Designing a minibinder against a bacterial putative cytoplasmic protein

The surface this binder covers is a patch of helices and loops where two phenylalanines sit among positively charged side chains, mostly arginines. It belongs to a putative cytoplasmic protein from bacteria, and the binder is a 70-residue miniprotein of helices and strands.

Target sequence: MRDTDDLFAHLARSRFRSRFRLGAREADYLQKRGLDTVLEHADAFVADRLAPAQPKNDGRQTPMRNHPVFIAQHATATCCRSCLEKWHRIPQQVALDATQQAYVVGVIKRWLQGQR

Starting binder: QFRLVLTVDEDDEPALKHFDLAELRRAARTATSPADLAARLDKAGIAPVVGDNPSFFMKGDVGLEIRLRD

Modelled complex:
Amino acid sequence: MRDTDDLFAHLARSRFRSRFRLGAREADYLQKRGLDTVLEHADAFVADRLAPAQPKNDGRQTPMRNHPVFIAQHATATCCRSCLEKWHRIPQQVALDATQQAYVVGVIKRWLQGQR
Amino acid sequence: QFRLVLTVDEDDEPALKHFDLAELRRAARTATSPADLAARLDKAGIAPVVGDNPSFFMKGDVGLEIRLRD
């Protein structure tokens, strides 16, 4: 896991990661559902689709179009297990523990807060 | 004539040697629409990230923007 200020400084230098924005549909969803509800969705997505040692559909996680969490995951490199290792120093092949899951959701939260 | 433009992070530039650039250029020349191009790239292991007509893609942990220019 990384220091979050250092992570976001690094993400800001990425030609790929720095270009993600919430589109109109995702921003509307976030406004209408509220950040707390969206973060409950993020908890579930991370636990079910990212945390397993070998996630079933790693890196191809688009179960709900227009959901702000999936944009946030690509913007923060929390979208797949190899991205978690590369950007967040979280090893592959080991299930995420509760602290690691909270860290990932916290990174998503910070990015979403910056989009508001 | 369109040119295929690939943009990746500086740290990912060495990973480009593992891409079949000839296949990417062929897909760009033969695709009939942006959606058809994305489908061909997905079949080749370069998955679209967002939208119906995406310009952002992933191959493994390498993010890339793929655009046709001019």

Each trial mutates the template, meaning the best design so far, and is judged against it. All structures and outcomes here are computed, and none has been confirmed by experiment.

Trial 1 changes binder Asp9 to Phe. This loop aspartate hydrogen bonds to target Ser14 and to the backbone of Arg15 and Phe16. The mutation is predicted to be very harmful, leaving no reliable binding pose. A phenyl ring cannot accept those hydrogen bonds, which probably explains the loss.

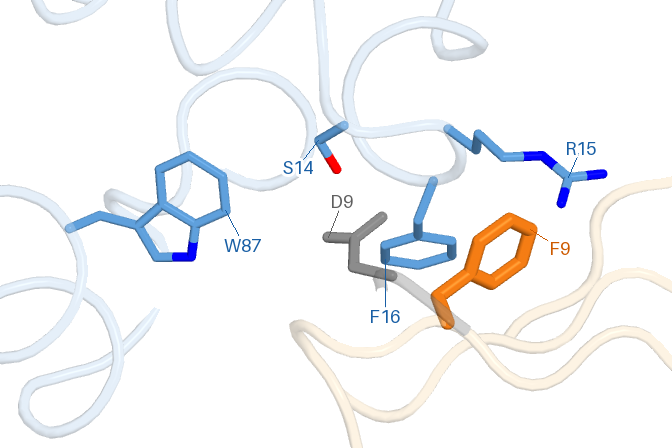
Binder Asp9 to Phe, with the old side chain in gray, the new one in orange, and target Ser14, Arg15, Phe16 and Trp87 in blue. These views use one predicted model apiece and draw its polar contacts as dashes; the discussion ignores those that don't recur across predictions.

Trial 2 makes three mutations in the binder's strands: Phe56 to Tyr, Phe57 to Leu and Glu65 to Lys. Phe56 rests against target Phe16, Arg19 and Phe20, Phe57 grazes Phe16, and Glu65 forms a salt bridge with Arg19. The variant is predicted to bind far worse, and its placement is uncertain. Lysine may repel Arg19, and the tyrosine hydroxyl may be costly to bury, but the effects cannot be separated.

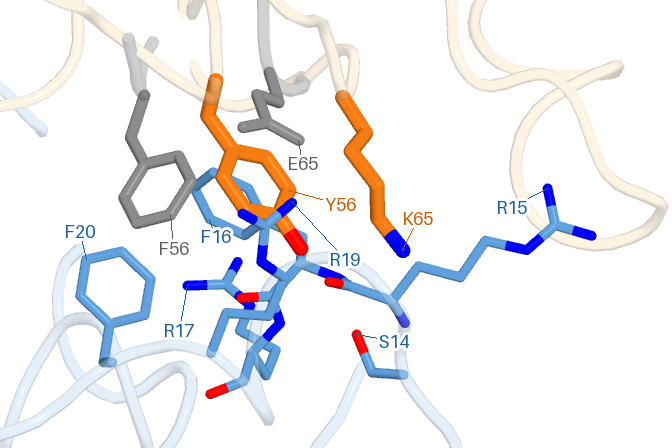
Phe56 to Tyr and Glu65 to Lys, overlaid on the template's pose near target Phe16, Arg19 and Phe20.

Trial 3 changes Asp12 to Met, Asp52 to Glu and Asp61 to Gln. Asp12, in the binder's first helix, pairs with target Lys86, and loop residue Asp52 pairs with target Arg65. Asp61, in another loop, lies against target Ser82, Cys83 and Lys86, making a salt bridge and a backbone hydrogen bond with the lysine. Together the mutations are expected to hurt badly. No dependable pose emerges, perhaps because both acidic partners of Lys86 are gone.

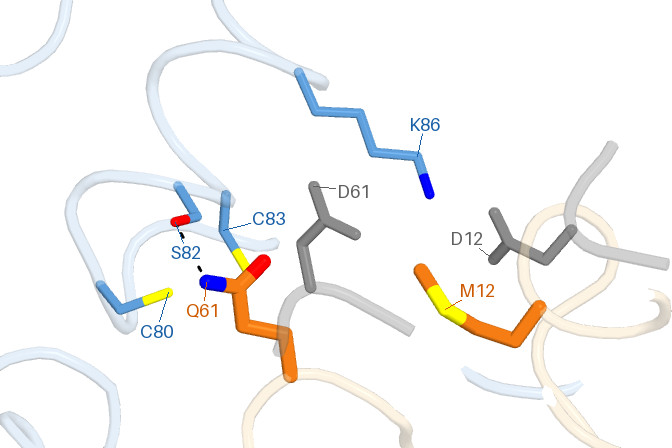
Asp61 to Gln and Asp12 to Met beside target Cys80, Ser82, Cys83 and Lys86.

Trial 4 changes only Asp61 to Phe, at that same contact with target Ser82, Cys83 and Lys86. This is predicted to diminish binding sharply, and the binder has no clear placement. The lost charge pair, the added bulk or both could be responsible.

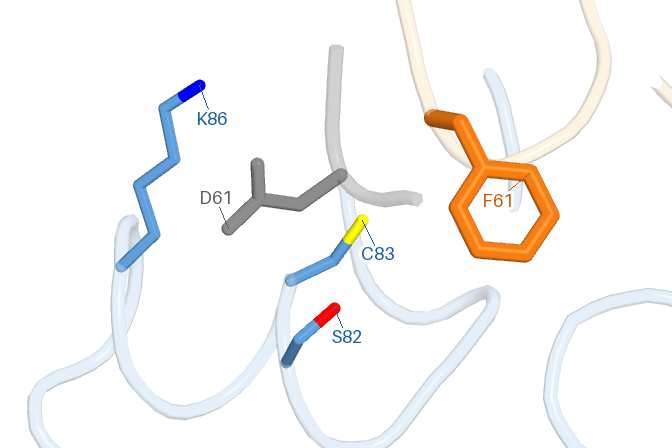
Asp61 to Phe, overlaid on the template's pose beside target Ser82, Cys83 and Lys86.

Trial 5 combines Asp61 to Ile with Leu64 to Arg and Glu65 to Trp in the third strand. The two acids pair with target Lys86 and Arg19 respectively, while Leu64 brushes target Phe16. The set is predicted to be very harmful. There is no trustworthy pose to inspect, but removing two acids and adding an arginine probably suits this positive surface poorly.

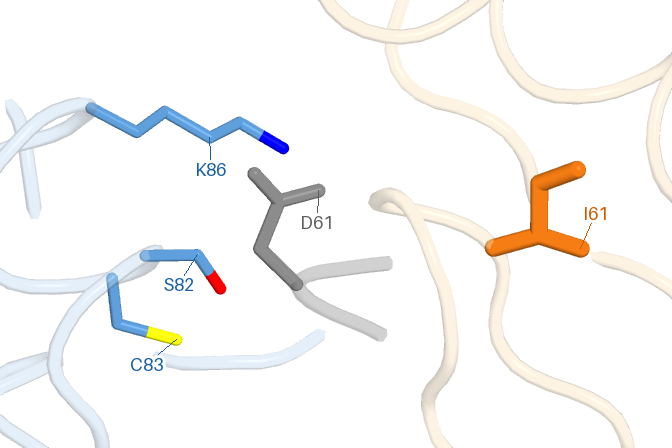
Asp61 to Ile, superimposed on the template's pose near target Ser82, Cys83 and Lys86.

Trial 6 changes Thr7 to Val, Ile46 to Phe and Gly51 to Asp. Thr7, in the first strand, leans on target Arg15, while the two loop residues have no consistent target contact. The combination is predicted to boost binding greatly and becomes the template.

Val7 keeps the Arg15 contact, Phe46 still has no steady partner, and Asp51 gains a salt bridge with target Arg65. The pose shifts, bringing binder Val50 against target Gly23 and binder Met58 against target Phe20 and His74. Binder Val8 loses its backbone hydrogen bond to Arg15, and binder Glu13 and Asp42 lose their salt bridges to Arg15 and Arg60. The new charge pair and broader packing plausibly outweigh these losses, though no single mutation can take the credit.

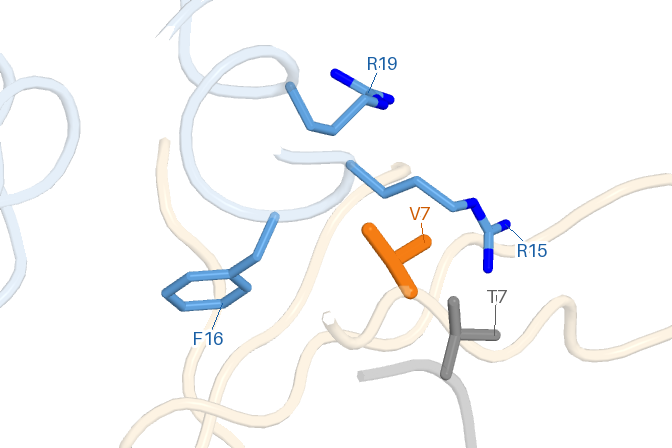
Thr7 to Val beside target Arg15, Phe16 and Arg19.

Trial 7 changes Val7 to Ala, shortening the side chain that lies against target Arg15. The result is predicted to bind much worse, with no settled pose. Threonine and valine are both branched near the backbone and favor strands, so alanine may give up strand stability as well as contact.

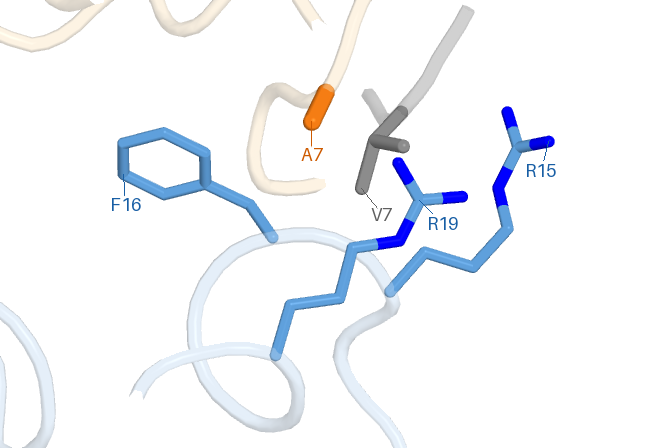
Val7 to Ala beside target Arg15, Phe16 and Arg19.

Trial 8 changes Val49 to Phe in a binder loop, where the valine touches target Phe20. This is expected to hurt severely. The binder cannot be placed reliably, possibly because the ring is too large for the space valine fills.

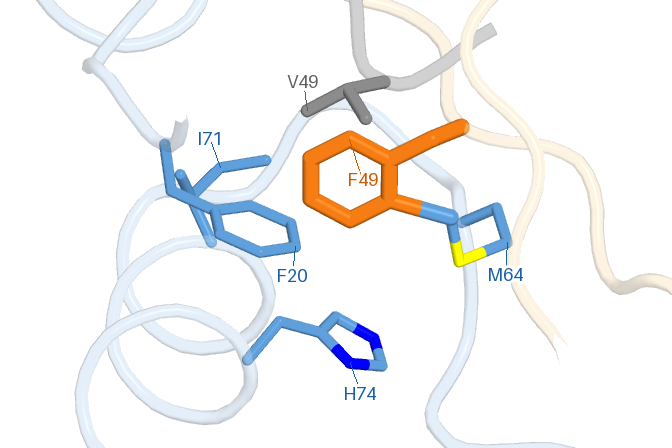
Val49 to Phe among target Phe20, Met64, Ile71 and His74.

Trial 9 changes Leu6 to Ala, Asp52 to Glu and Phe56 to Leu. Leu6, in the first strand, skims target Arg15, Asp52 now pairs with target Arg25, and Phe56 still meets Phe16, Arg19 and Phe20. These mutations are predicted to diminish binding greatly and yield no clear pose. Lost aromatic packing is one candidate cause, and a less stable first strand is another.

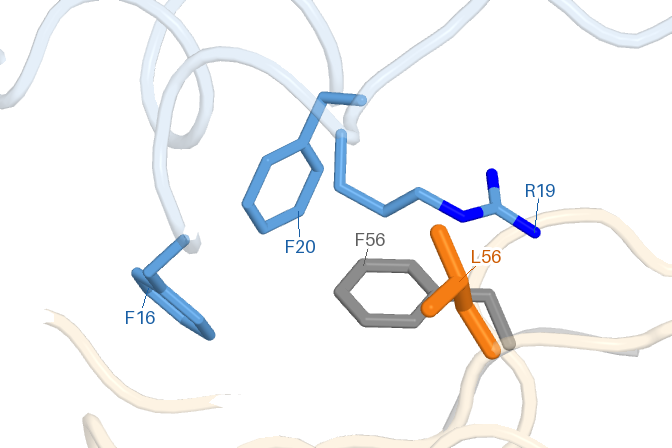
Phe56 to Leu, overlaid on the template's pose against target Phe16, Arg19 and Phe20.

Trial 10 repeats Phe56 to Leu, now with Leu6 to Phe and Val8 to Ile, at two positions in slight contact with target Arg15. The variant is predicted to bind far worse, again without a dependable pose. Suspicion falls on the shared loss of the Phe56 ring, although that mutation is not isolated.

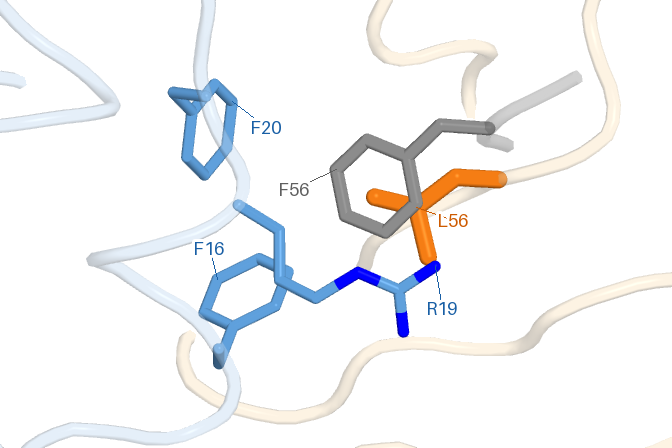
Phe56 to Leu beside target Phe16, Arg19 and Phe20.

Trial 11 changes Val7 to Pro, Asp61 to Gly and Val62 to Asn. Val7 rests on target Arg15, Asp61 pairs with target Arg17 in this template, and Val62, in the third strand, grazes target Phe16. The trio is predicted to be very harmful. The binder adopts a different pose, with Asn62 against target Phe20 and hydrogen bonded to the backbone of Arg21, while Pro7 and Gly61 only brush Arg15 and Arg19 respectively. The new bond apparently cannot offset the lost salt bridge and a proline that may distort the strand.

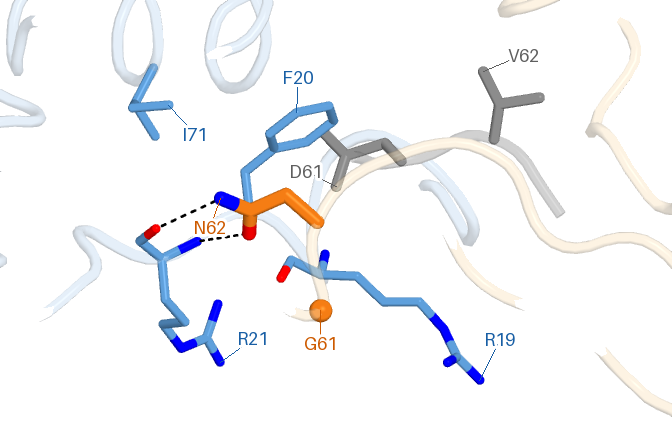
Val62 to Asn and Asp61 to Gly near target Arg19, Phe20, Arg21 and Ile71, with the old binder overlaid on the new pose.

Trial 12 changes Val5 to Ala, Met58 to Gln and Asp61 to Ser. Val5, in the first strand, has no regular target contact. Met58, in the second, touches target Phe16, Phe20 and His74, and Asp61 pairs with Arg17. This set is expected to hurt a great deal. Gln58 still meets both phenylalanines but trades His74 for target Met64, Ser61 merely skims Phe16, and binder Val50 loses its packing on Gly23. A polar amide among aromatic rings and a missing salt bridge are both plausible costs.

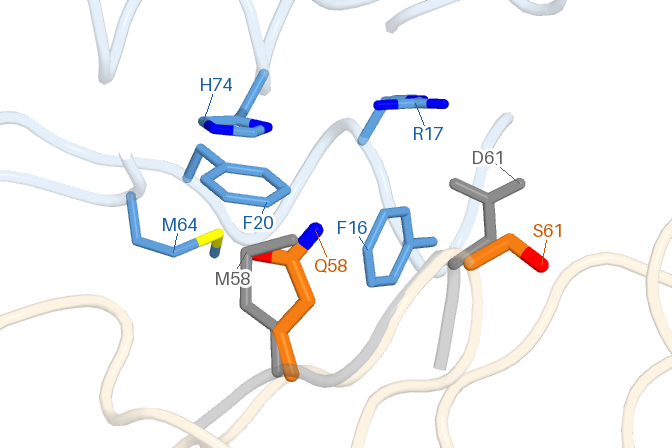
Met58 to Gln and Asp61 to Ser with target Phe16, Arg17, Phe20, Met64 and His74.

Trial 13 changes Val8 to Glu, Phe56 to Leu and Gly63 to Trp. Loop residue Val8 and strand residue Gly63 lightly touch target Arg15 and Phe16 respectively, while Phe56 covers Phe16, Arg19 and Phe20. The mutations are predicted to diminish binding steeply, leaving the pose unresolved. Tryptophan may crowd the interface, on top of any cost of losing the Phe56 ring.

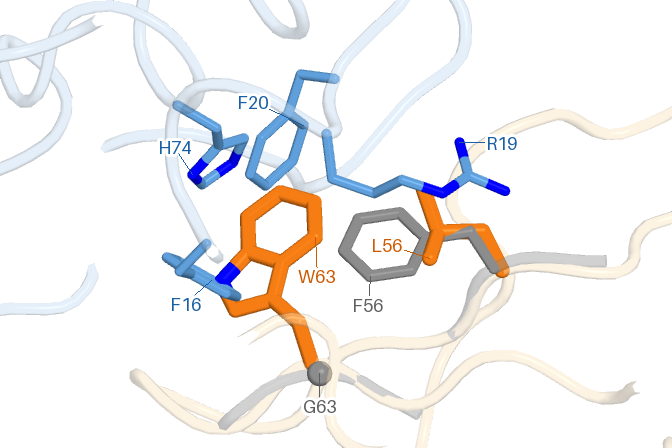
Phe56 to Leu and Gly63 to Trp, overlaid on the template's pose near target Phe16, Arg19, Phe20 and His74.

Trial 14 changes Glu13 to Lys in the first helix, where the glutamate no longer has a steady target contact. The mutation is predicted to be helpful and joins the template. Lys13 makes no steady contact either, so the interface contacts do not explain the gain.

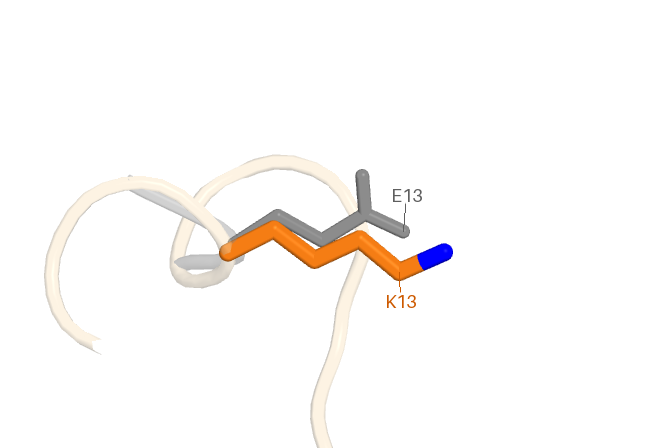
Glu13 to Lys, with no target residue near enough to be drawn.

Trial 15 changes Val50 to Asp. In the current template this loop valine lightly touches target Arg21, Gly23, Glu26 and Ile71. The variant is predicted to bind much worse and has no reliable pose. Aspartate may be repelled by Glu26 or poorly hydrated beside Ile71.

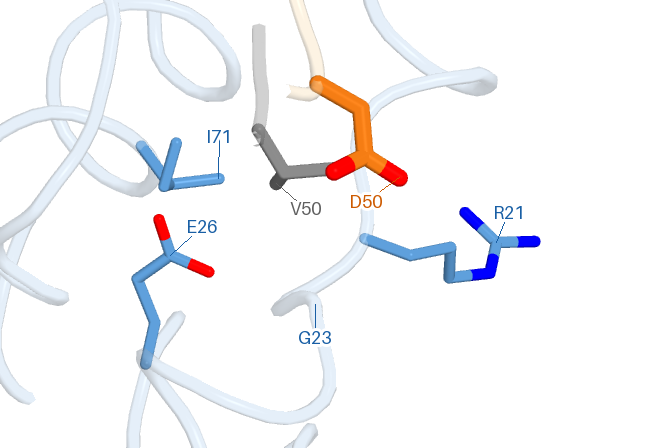
Val50 to Asp near target Arg21, Gly23, Glu26 and Ile71.

Trial 16 changes Asp9 to Gln, Val50 to Leu and Asp51 to Ser. Asp9 hydrogen bonds to target Ser14 and the adjoining backbone, Val50 makes the light contacts just described, and Asp51 pairs with target Arg65. The combination is expected to hurt badly, and no clear pose results. Glutamine may be too long for the hydrogen bonds that aspartate makes, and serine cannot form a salt bridge.

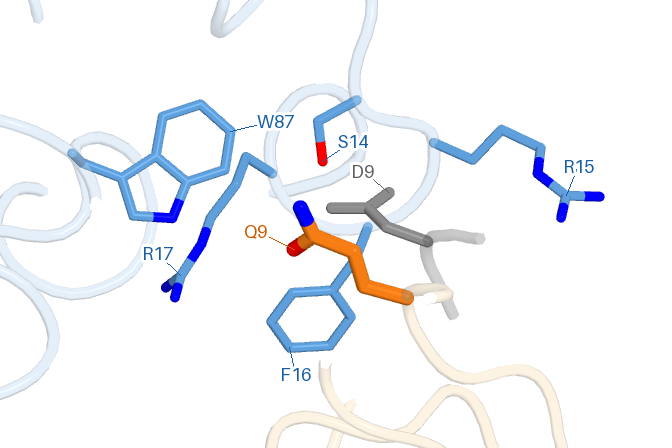
Asp9 to Gln beside target Ser14, Arg15, Phe16, Arg17 and Trp87.

The best design overall comes from trial 14. It carries Thr7 to Val, Glu13 to Lys, Ile46 to Phe and Gly51 to Asp, and is predicted to bind far better than the start, with a confidently modelled interface.

Final binder: QFRLVLVVDEDDKPALKHFDLAELRRAARTATSPADLAARLDKAGFAPVVDDNPSFFMKGDVGLEIRLRD

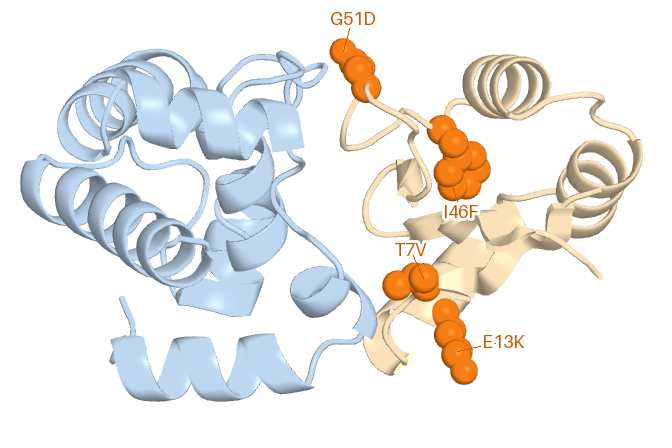
The final complex, with the target in pale blue, the binder in pale orange and the side chains that differ from the start as orange spheres.

For this target, the predictions favor a closely fitted hydrophobic center. Binder Phe56 and Met58 cover target Phe16 and Phe20, Val49 fits against target Phe20 and Ile71, and Val7 rests on target Arg19 in the final model. Single mutations argue against shrinking position 7 to alanine or enlarging position 49 to phenylalanine. The case for phenylalanine at 56 and a nonpolar side chain at 58 rests on combined mutations.

Around that center, the predictions favor acids with specific partners. Binder Asp9 holds target Ser14 and the neighboring backbone, while binder Asp12, Asp51, Asp61 and Glu65 pair with target Lys86, Arg65, Arg17 and Arg19 respectively. Only Asp9 and Asp61 are tested alone, each by a swap to phenylalanine in the starting design. Placement seems to matter more than net charge, since an acid at 50 is predicted to be very harmful and a lysine at 13 helpful. The modelled preference is to keep the paired acids and to avoid added charge or bulk at the hydrophobic contacts.